Researcher: The surface this nanobody covers spans helices, strands and loops of a DUF4258 domain-containing protein from Caulobacteraceae.

The target sequence is: MKPLRFTRHALVERMPRYGLTREIVEAIVRQPDWVELDPDAPAVERRFGRPPGFIRHVRVACVEEEDHIRVVSVFPDRNARPPDAS

The starting nanobody is: QVQLQESGGGLVQPGGSLRLSCAASGFTFNYYPMSWVRQAPGEGREWVSDISDGGGDTFYADSVKGRFTIARDNVKNTLYLLMDSLKSDDTAVYYCARDNDLDLGYSSEEFYHWGQGTQVTVSS

Here is the predicted structure of the unmutated complex.
Amino acid sequence: MKPLRFTRHALVERMPRYGLTREIVEAIVRQPDWVELDPDAPAVERRFGRPPGFIRHVRVACVEEEDHIRVVSVFPDRNARPPDAS
Amino acid sequence: QVQLQESGGGLVQPGGSLRLSCAASGFTFNYYPMSWVRQAPGEGREWVSDISDGGGDTFYADSVKGRFTIARDNVKNTLYLLMDSLKSDDTAVYYCARDNDLDLGYSSEEFYHWGQGTQVTVSS
Repeated sequence: MKPLRFTRHALVERMPRYGLTREIVEAIVRQPDWVELDPDAPAVERRFGRPPGFIRHVRVACVEEEDHIRVVSVFPDRNARPPDAS
Repeated sequence: QVQLQESGGGLVQPGGSLRLSCAASGFTFNYYPMSWVRQAPGEGREWVSDISDGGGDTFYADSVKGRFTIARDNVKNTLYLLMDSLKSDDTAVYYCARDNDLDLGYSSEEFYHWGQGTQVTVSS
């Protein structure tokens, strides 16, 4: 499996602010509940998961690169919903 | 092109109120969480508040909690900061910031698109 690399924005600003650890974010990146593409940046995936003990899903924005997955941003989102079958 | 334009700043007395607005264009506004960040003279930038893309989750720095309210209107593509009980320590340029999912580097300054800012001055 590709290793994760965290941007400073995700690791230093967002994750401490929301009580998210590397382990929690990695679990979401490895086994998301669902994935959406960023409509303005198609190389960016938004991977969603609800960590144990969290009320909310967490959105992890990441880019899969040749040697690693780069975690760009994280954000809790109570309004996150899996896409319906359409 | 991402464009953010703040407005609504001004001179206000301590204890006063202001509403800041940020007009957004050039991206799918309701797809991104938004932030307010401020910078006092001679200081670094200080995070003020975050709001989720749908508006369901809000977060505040301890220094403004209970006094400021972040809101967004995803129909009008506008972000707001409602500031009450203003203090002299709130004097700063206030910036509207979008989370930058396209990482161009590992610097925190590169992960936000910024507006030009709007000046808030709280003067006794």

What does that surface offer?

Modeller: Numbering each chain sequentially, without an antibody scheme, the target presents H9, R14, R17 and Y18 on helices, and E36, R46, R59 and F75 on strands. Its loops add D38, P39, D40, R56 and R78. All binding effects here are predictions from evaluating computer-generated interfaces, so neither structures nor outcomes are measured.

Researcher: With the starting nanobody as the baseline, what does G54->H in CDR2 do?

Modeller: It is predicted to be tolerated. The glycine only grazes target N79, whereas histidine rests against it. That added contact brings no evident benefit, so the baseline keeps G54.

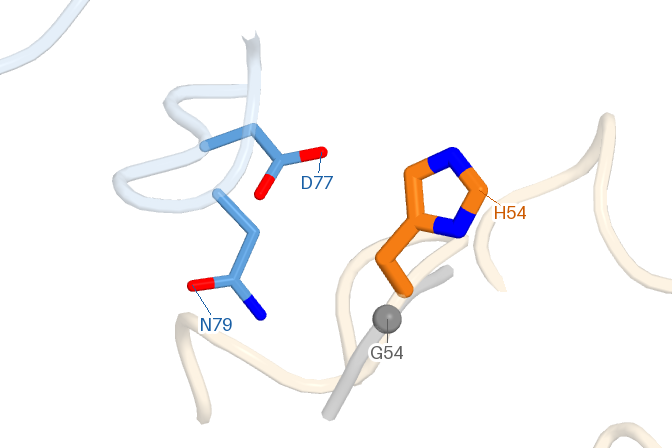
G54->H beside target D77 and N79, with the old residue in gray, the new one in orange and target residues in blue. Dashes in these pictures mark polar contacts in a single prediction; a bond that most other predictions lack is treated as absent in the text.

Researcher: What about Y31->R in CDR1?

Modeller: Predicted binding is improved. The tyrosine lies against target D38, P39 and R46 and hydrogen-bonds to the L37 backbone. Arginine keeps the P39 contact and a backbone hydrogen bond to R46, and adds a salt bridge with target E36. That pairing probably outweighs the cost of sitting near the positive R46. R31 joins the baseline.

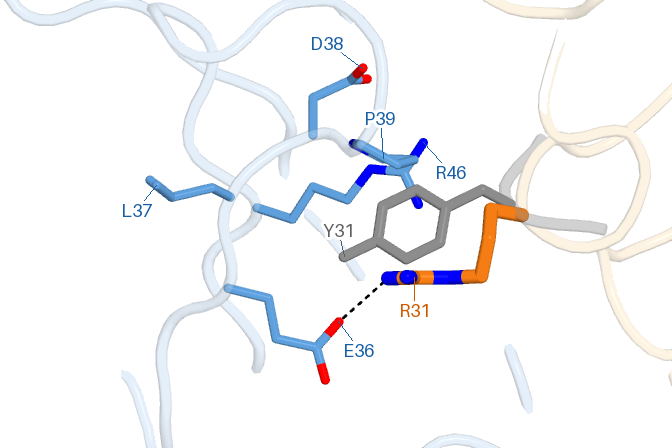
Y31->R with target E36, L37, D38, P39 and R46.

Researcher: How does Y112->F in CDR3 fare?

Modeller: Predicted binding is essentially unchanged. In the baseline, the tyrosine hydrogen-bonds to target H9. Phenylalanine lacks the hydroxyl and makes no lasting contact with the target, which suggests that this bond contributes little. Y112 stays.

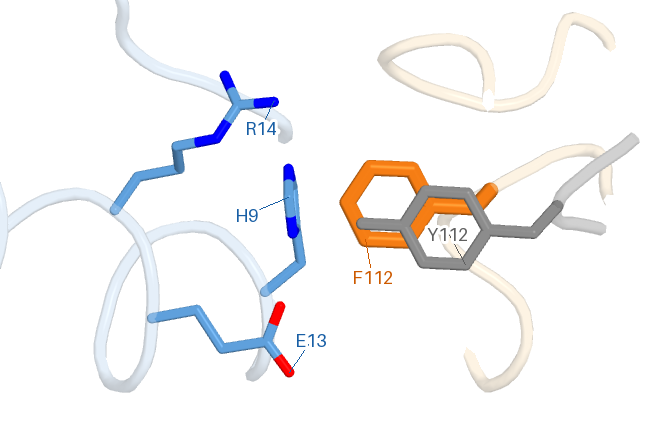
Y112->F with target H9, E13 and R14.

Researcher: And N100->R, in the same loop?

Modeller: The predicted effect is neutral. Asparagine brushes target V72 and S73, while arginine reaches E13 to form a salt bridge. Pairing charges means stripping some water from both, which may cancel the gain here. The edit is not carried forward.

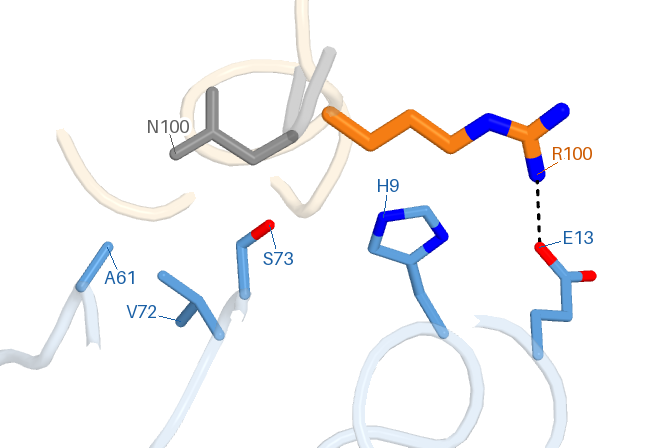
N100->R with target H9, E13, A61, V72 and S73.

Researcher: What happens with D57->Y in CDR2?

Modeller: This variant is a poorer predicted binder. Aspartate forms salt bridges with target R56 and R78 and hydrogen-bonds to the R78 backbone. Tyrosine still touches both arginines and hydrogen-bonds to R56, but it has no charge to offer them. An acid seems to suit this spot despite the nearby target D77, and D57 is kept.

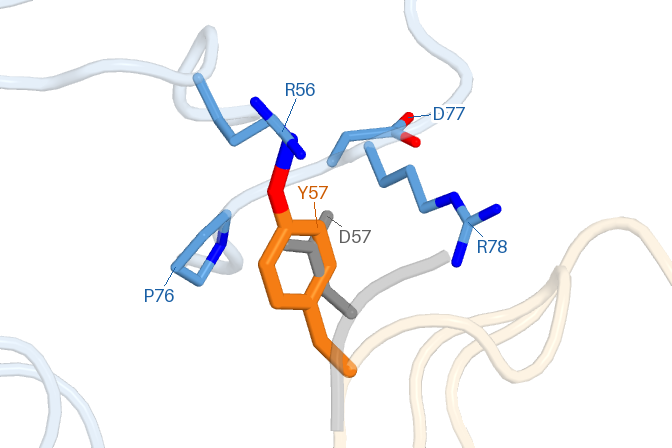
D57->Y with target R56, P76, D77 and R78.

Researcher: The next step combines D101->A and F111->D in CDR3. What is the result?

Modeller: The pair is predicted to be advantageous. Neither old residue holds a consistent target contact in the baseline. A101 lightly touches target V44 and V72, while D111 forms a salt bridge with target R8 and leans on H9, though it comes near the acidic E13. Removing a charge beside the valines could help, as could the new bridge, but this step cannot separate them. Both edits enter the baseline.

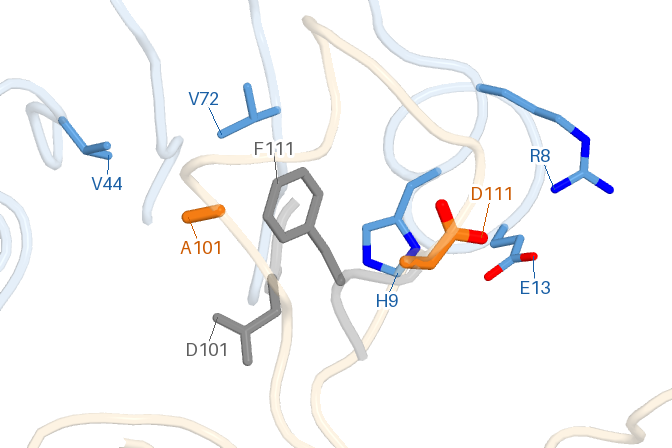
D101->A and F111->D with target R8, H9, E13, V44 and V72, the old binder overlaid on the new pose.

Researcher: What about G56->N in CDR2 together with Y112->D in CDR3?

Modeller: Predicted binding is reduced. N56 preserves the backbone hydrogen bond to target R78 and adds a hydrogen bond to N79. D112, however, gives up the tyrosine's contact with target H9, and binder D99 loses its hold on that histidine too. The losses around H9 may be responsible, although neither edit is tested alone. The baseline takes neither.

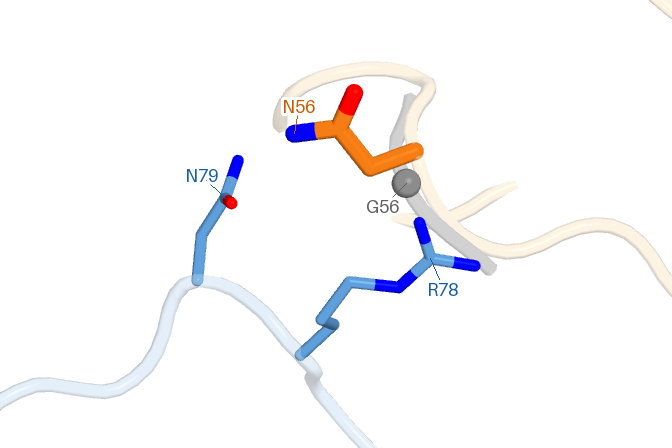
G56->N with target R78 and N79.

Researcher: Back in CDR1, how does R31->T compare?

Modeller: Its predicted effect is negative. Threonine retains the contact with target P39 and the backbone hydrogen bond to R46, and its backbone also bonds to R59. The salt bridge to target E36 disappears, as does one between binder D53 and target R46. A short, neutral side chain apparently cannot replace arginine's reach and charge, so R31 remains.

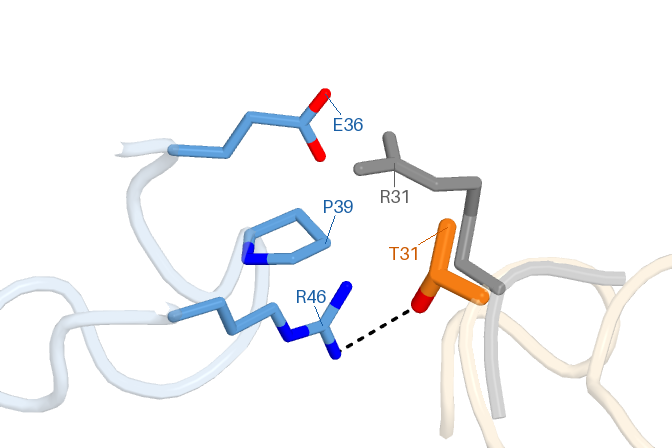
R31->T with target E36, P39 and R46.

Researcher: What does F59->V do in CDR2?

Modeller: It is predicted to be very damaging. The phenylalanine ring lies against target Y18, F75 and P76, a largely nonpolar patch spanning helix and strand. Valine reaches only Y18. Being hydrophobic seems insufficient here without the size to cover the patch. The baseline keeps F59.

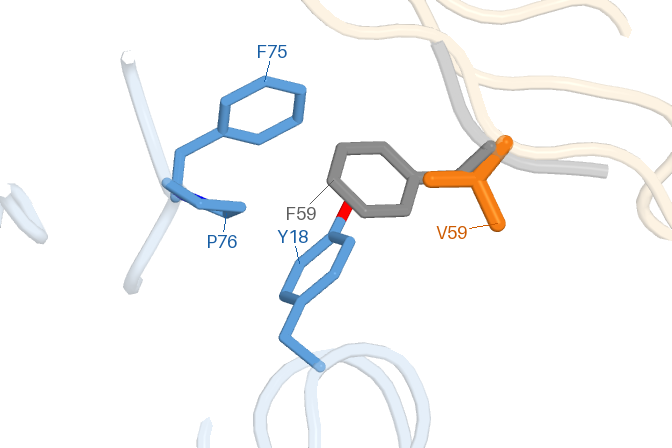
F59->V with target Y18, F75 and P76.

Researcher: And R31->K in CDR1 with D57->F in CDR2?

Modeller: That is a much poorer predicted binder. K31 keeps the positive charge, yet does not reproduce the salt bridge to target E36. F57 sits against target R56, P76 and R78, but loses the aspartate's bridge to R56 and its hydrogen bond to the R78 backbone. Both lost charge pairs plausibly matter, in unknown proportions, and both edits are dropped.

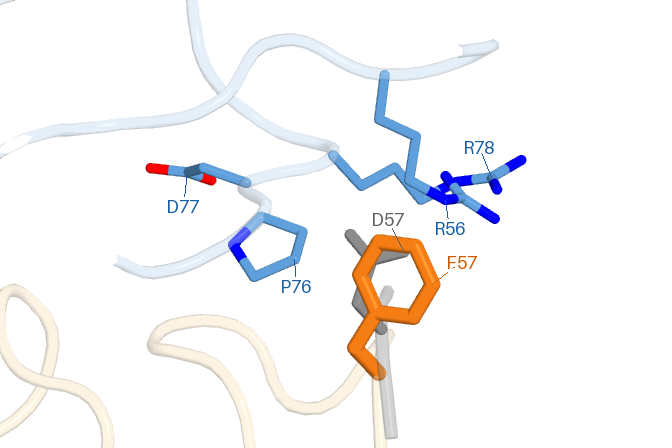
D57->F with target R56, P76, D77 and R78.

Researcher: What comes of D99->A in CDR3?

Modeller: Predicted binding is sharply reduced. The aspartate hydrogen-bonds to target H9 and S73 and forms a salt bridge with R14, tying the loop to both a helix and a strand. Alanine manages only a backbone hydrogen bond to R14. Binder L102 and D111 also lose contacts, with target A41 and H9 respectively, so D99 may help position the rest of CDR3. It stays.

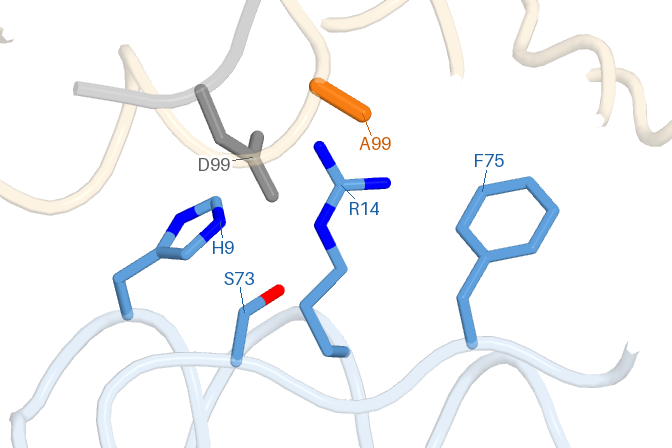
D99->A with target H9, R14, S73 and F75.

Researcher: How about D50->V in CDR2?

Modeller: The predicted effect is strongly negative. Aspartate pairs with target R14 and R17, hydrogen-bonds to Y18 and touches F75. The valine variant cannot be placed reliably on the target, so its contacts are unknown. A likely cause is that a nonpolar side chain leaves those arginines without their partner. D50 is retained.

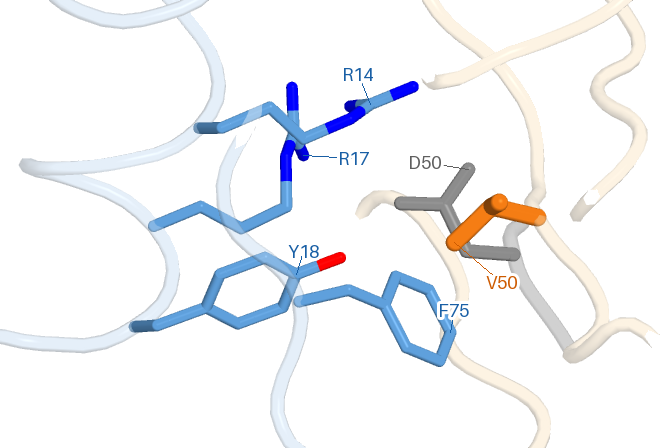
D50->V with target R14, R17, Y18 and F75.

Researcher: What happens when T28->Y and P33->V are combined in CDR1?

Modeller: Together they are predicted to be highly damaging. In the baseline, T28 touches target P39 and hydrogen-bonds to D40, while P33 rests on target F75. The variant has no trustworthy bound arrangement to compare. Tyrosine might be too bulky, or losing proline might loosen the loop, but neither can be singled out. The baseline stands.

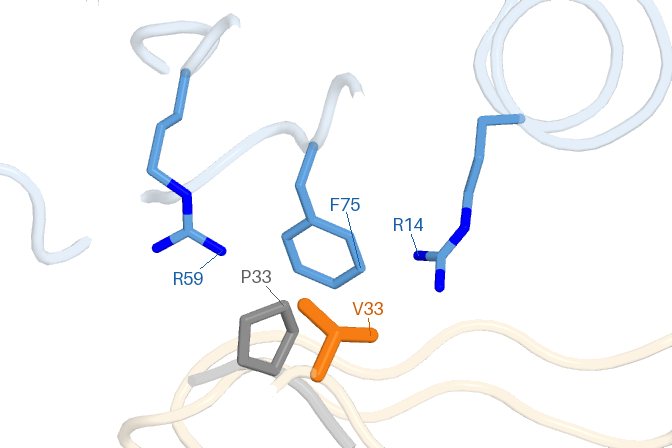
P33->V with target R14, R59 and F75.

Researcher: What does R31->Y, restoring the starting residue, do in this baseline?

Modeller: Predicted binding is greatly reduced. Tyrosine keeps the contact with target P39 and the backbone hydrogen bond to R46, but the E36 salt bridge goes. Binder Y32 also loses contacts with target P39 and the D40 backbone, and binder D53 its bridge to R46. Threonine causes the same losses, suggesting that arginine supports neighbouring interactions as well as its own. R31 is kept.

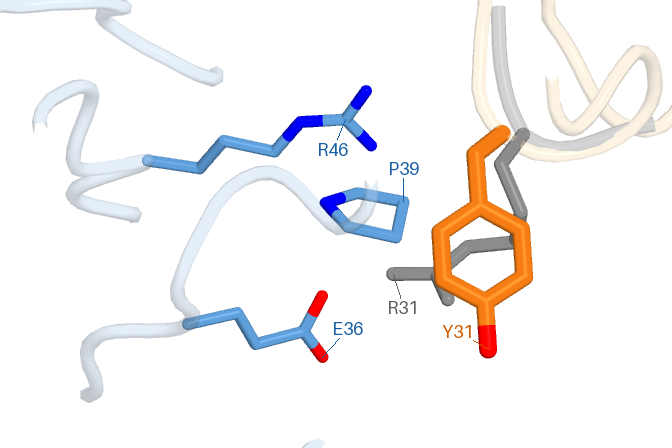
R31->Y with target E36, P39 and R46.

Researcher: How does D103->A in CDR3 fare?

Modeller: It gives a better predicted binder. The aspartate has no persistent target contact in the baseline, whereas alanine makes a backbone hydrogen bond to target R70. Since that bond needs no side chain, the smaller, neutral residue may simply let the loop settle. Elsewhere, binder P33 gains contact with target R59 while binder D53 loses its bridge to R46, so the contacts explain the gain only partly. A103 joins the baseline.

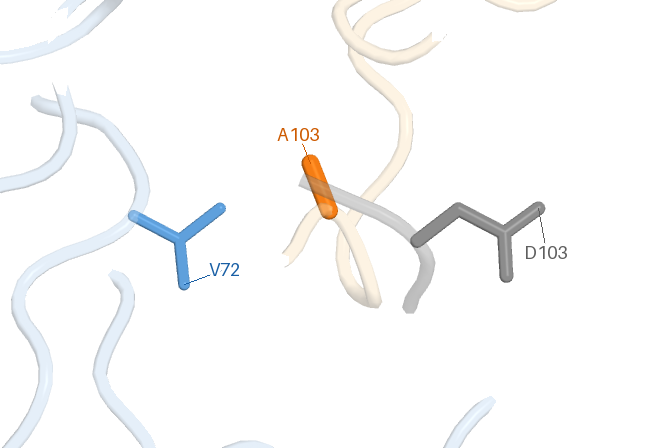
D103->A with target V72.

Researcher: And G105->H, further along CDR3?

Modeller: This edit is predicted to be tolerated. Glycine skims target T7, and histidine makes only glancing contact with R70. The position appears to lie at the rim of the interface, with room for a side chain but little to gain from this one. G105 stays.

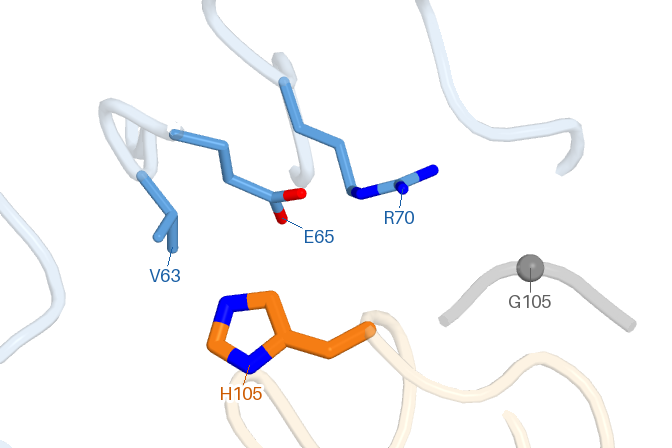
G105->H with target V63, E65 and R70, the old binder overlaid on the new pose.

Researcher: What about D57->Q in CDR2 with Y112->V in CDR3?

Modeller: The result is a far poorer predicted binder. Q57 merely touches target R56, losing the salt bridges to R56 and R78 and the bond to the R78 backbone. V112 lacks the tyrosine's contact with target H9, and binder A101 and A103 let go of target V44 and R70. The lost charge fits the earlier results at position 57, though the edits' shares are unresolved. Neither is adopted.

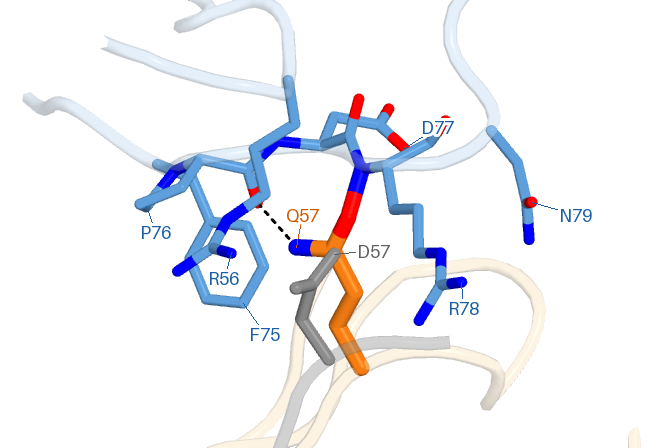
D57->Q with target R56, F75, P76, D77, R78 and N79.

Researcher: Which design ranks highest overall?

Modeller: The one carrying Y31->R, D101->A, D103->A and F111->D. It is a far better predicted binder than the start, and its interface is modelled with confidence.

Its sequence is: QVQLQESGGGLVQPGGSLRLSCAASGFTFNRYPMSWVRQAPGEGREWVSDISDGGGDTFYADSVKGRFTIARDNVKNTLYLLMDSLKSDDTAVYYCARDNALALGYSSEEDYHWGQGTQVTVSS

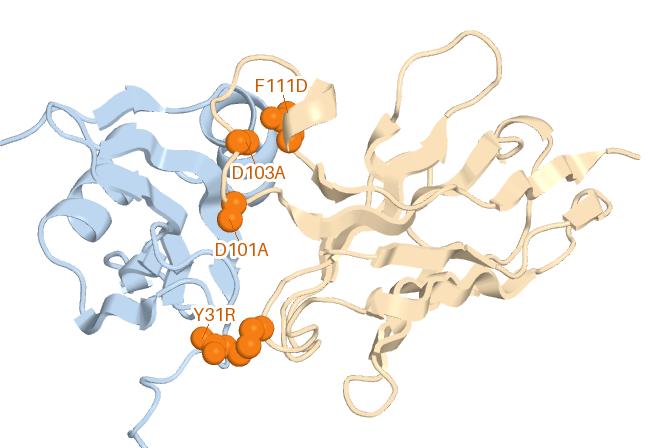
The whole final complex, with the target in pale blue, the binder in pale orange and side chains that differ from the start as orange spheres.

Researcher: What does this target want from a binder?

Modeller: The predictions favor acids placed against its arginines: binder D50 facing target R14 and R17, D57 facing R56 and R78, and D99 linking R14, H9 and S73. They also favor a large aromatic at binder position 59, covering target Y18, F75 and P76, and arginine at position 31 to reach target E36.

Acids are not favored everywhere. In CDR3, alanine is preferred at 103, and A101 with D111 is favored as a pair, although the final model shows D111 against target H9 without the R8 bridge. Extra contacts from H54 or R100 in the binder bring no predicted gain.

The predictions argue against replacing binder D50, D57 or D99 with neutral residues, shrinking F59, or exchanging R31 for threonine or tyrosine. More tentatively, because the evidence comes from paired edits, they favor keeping the binder's T28, P33 and an aromatic ring at 112.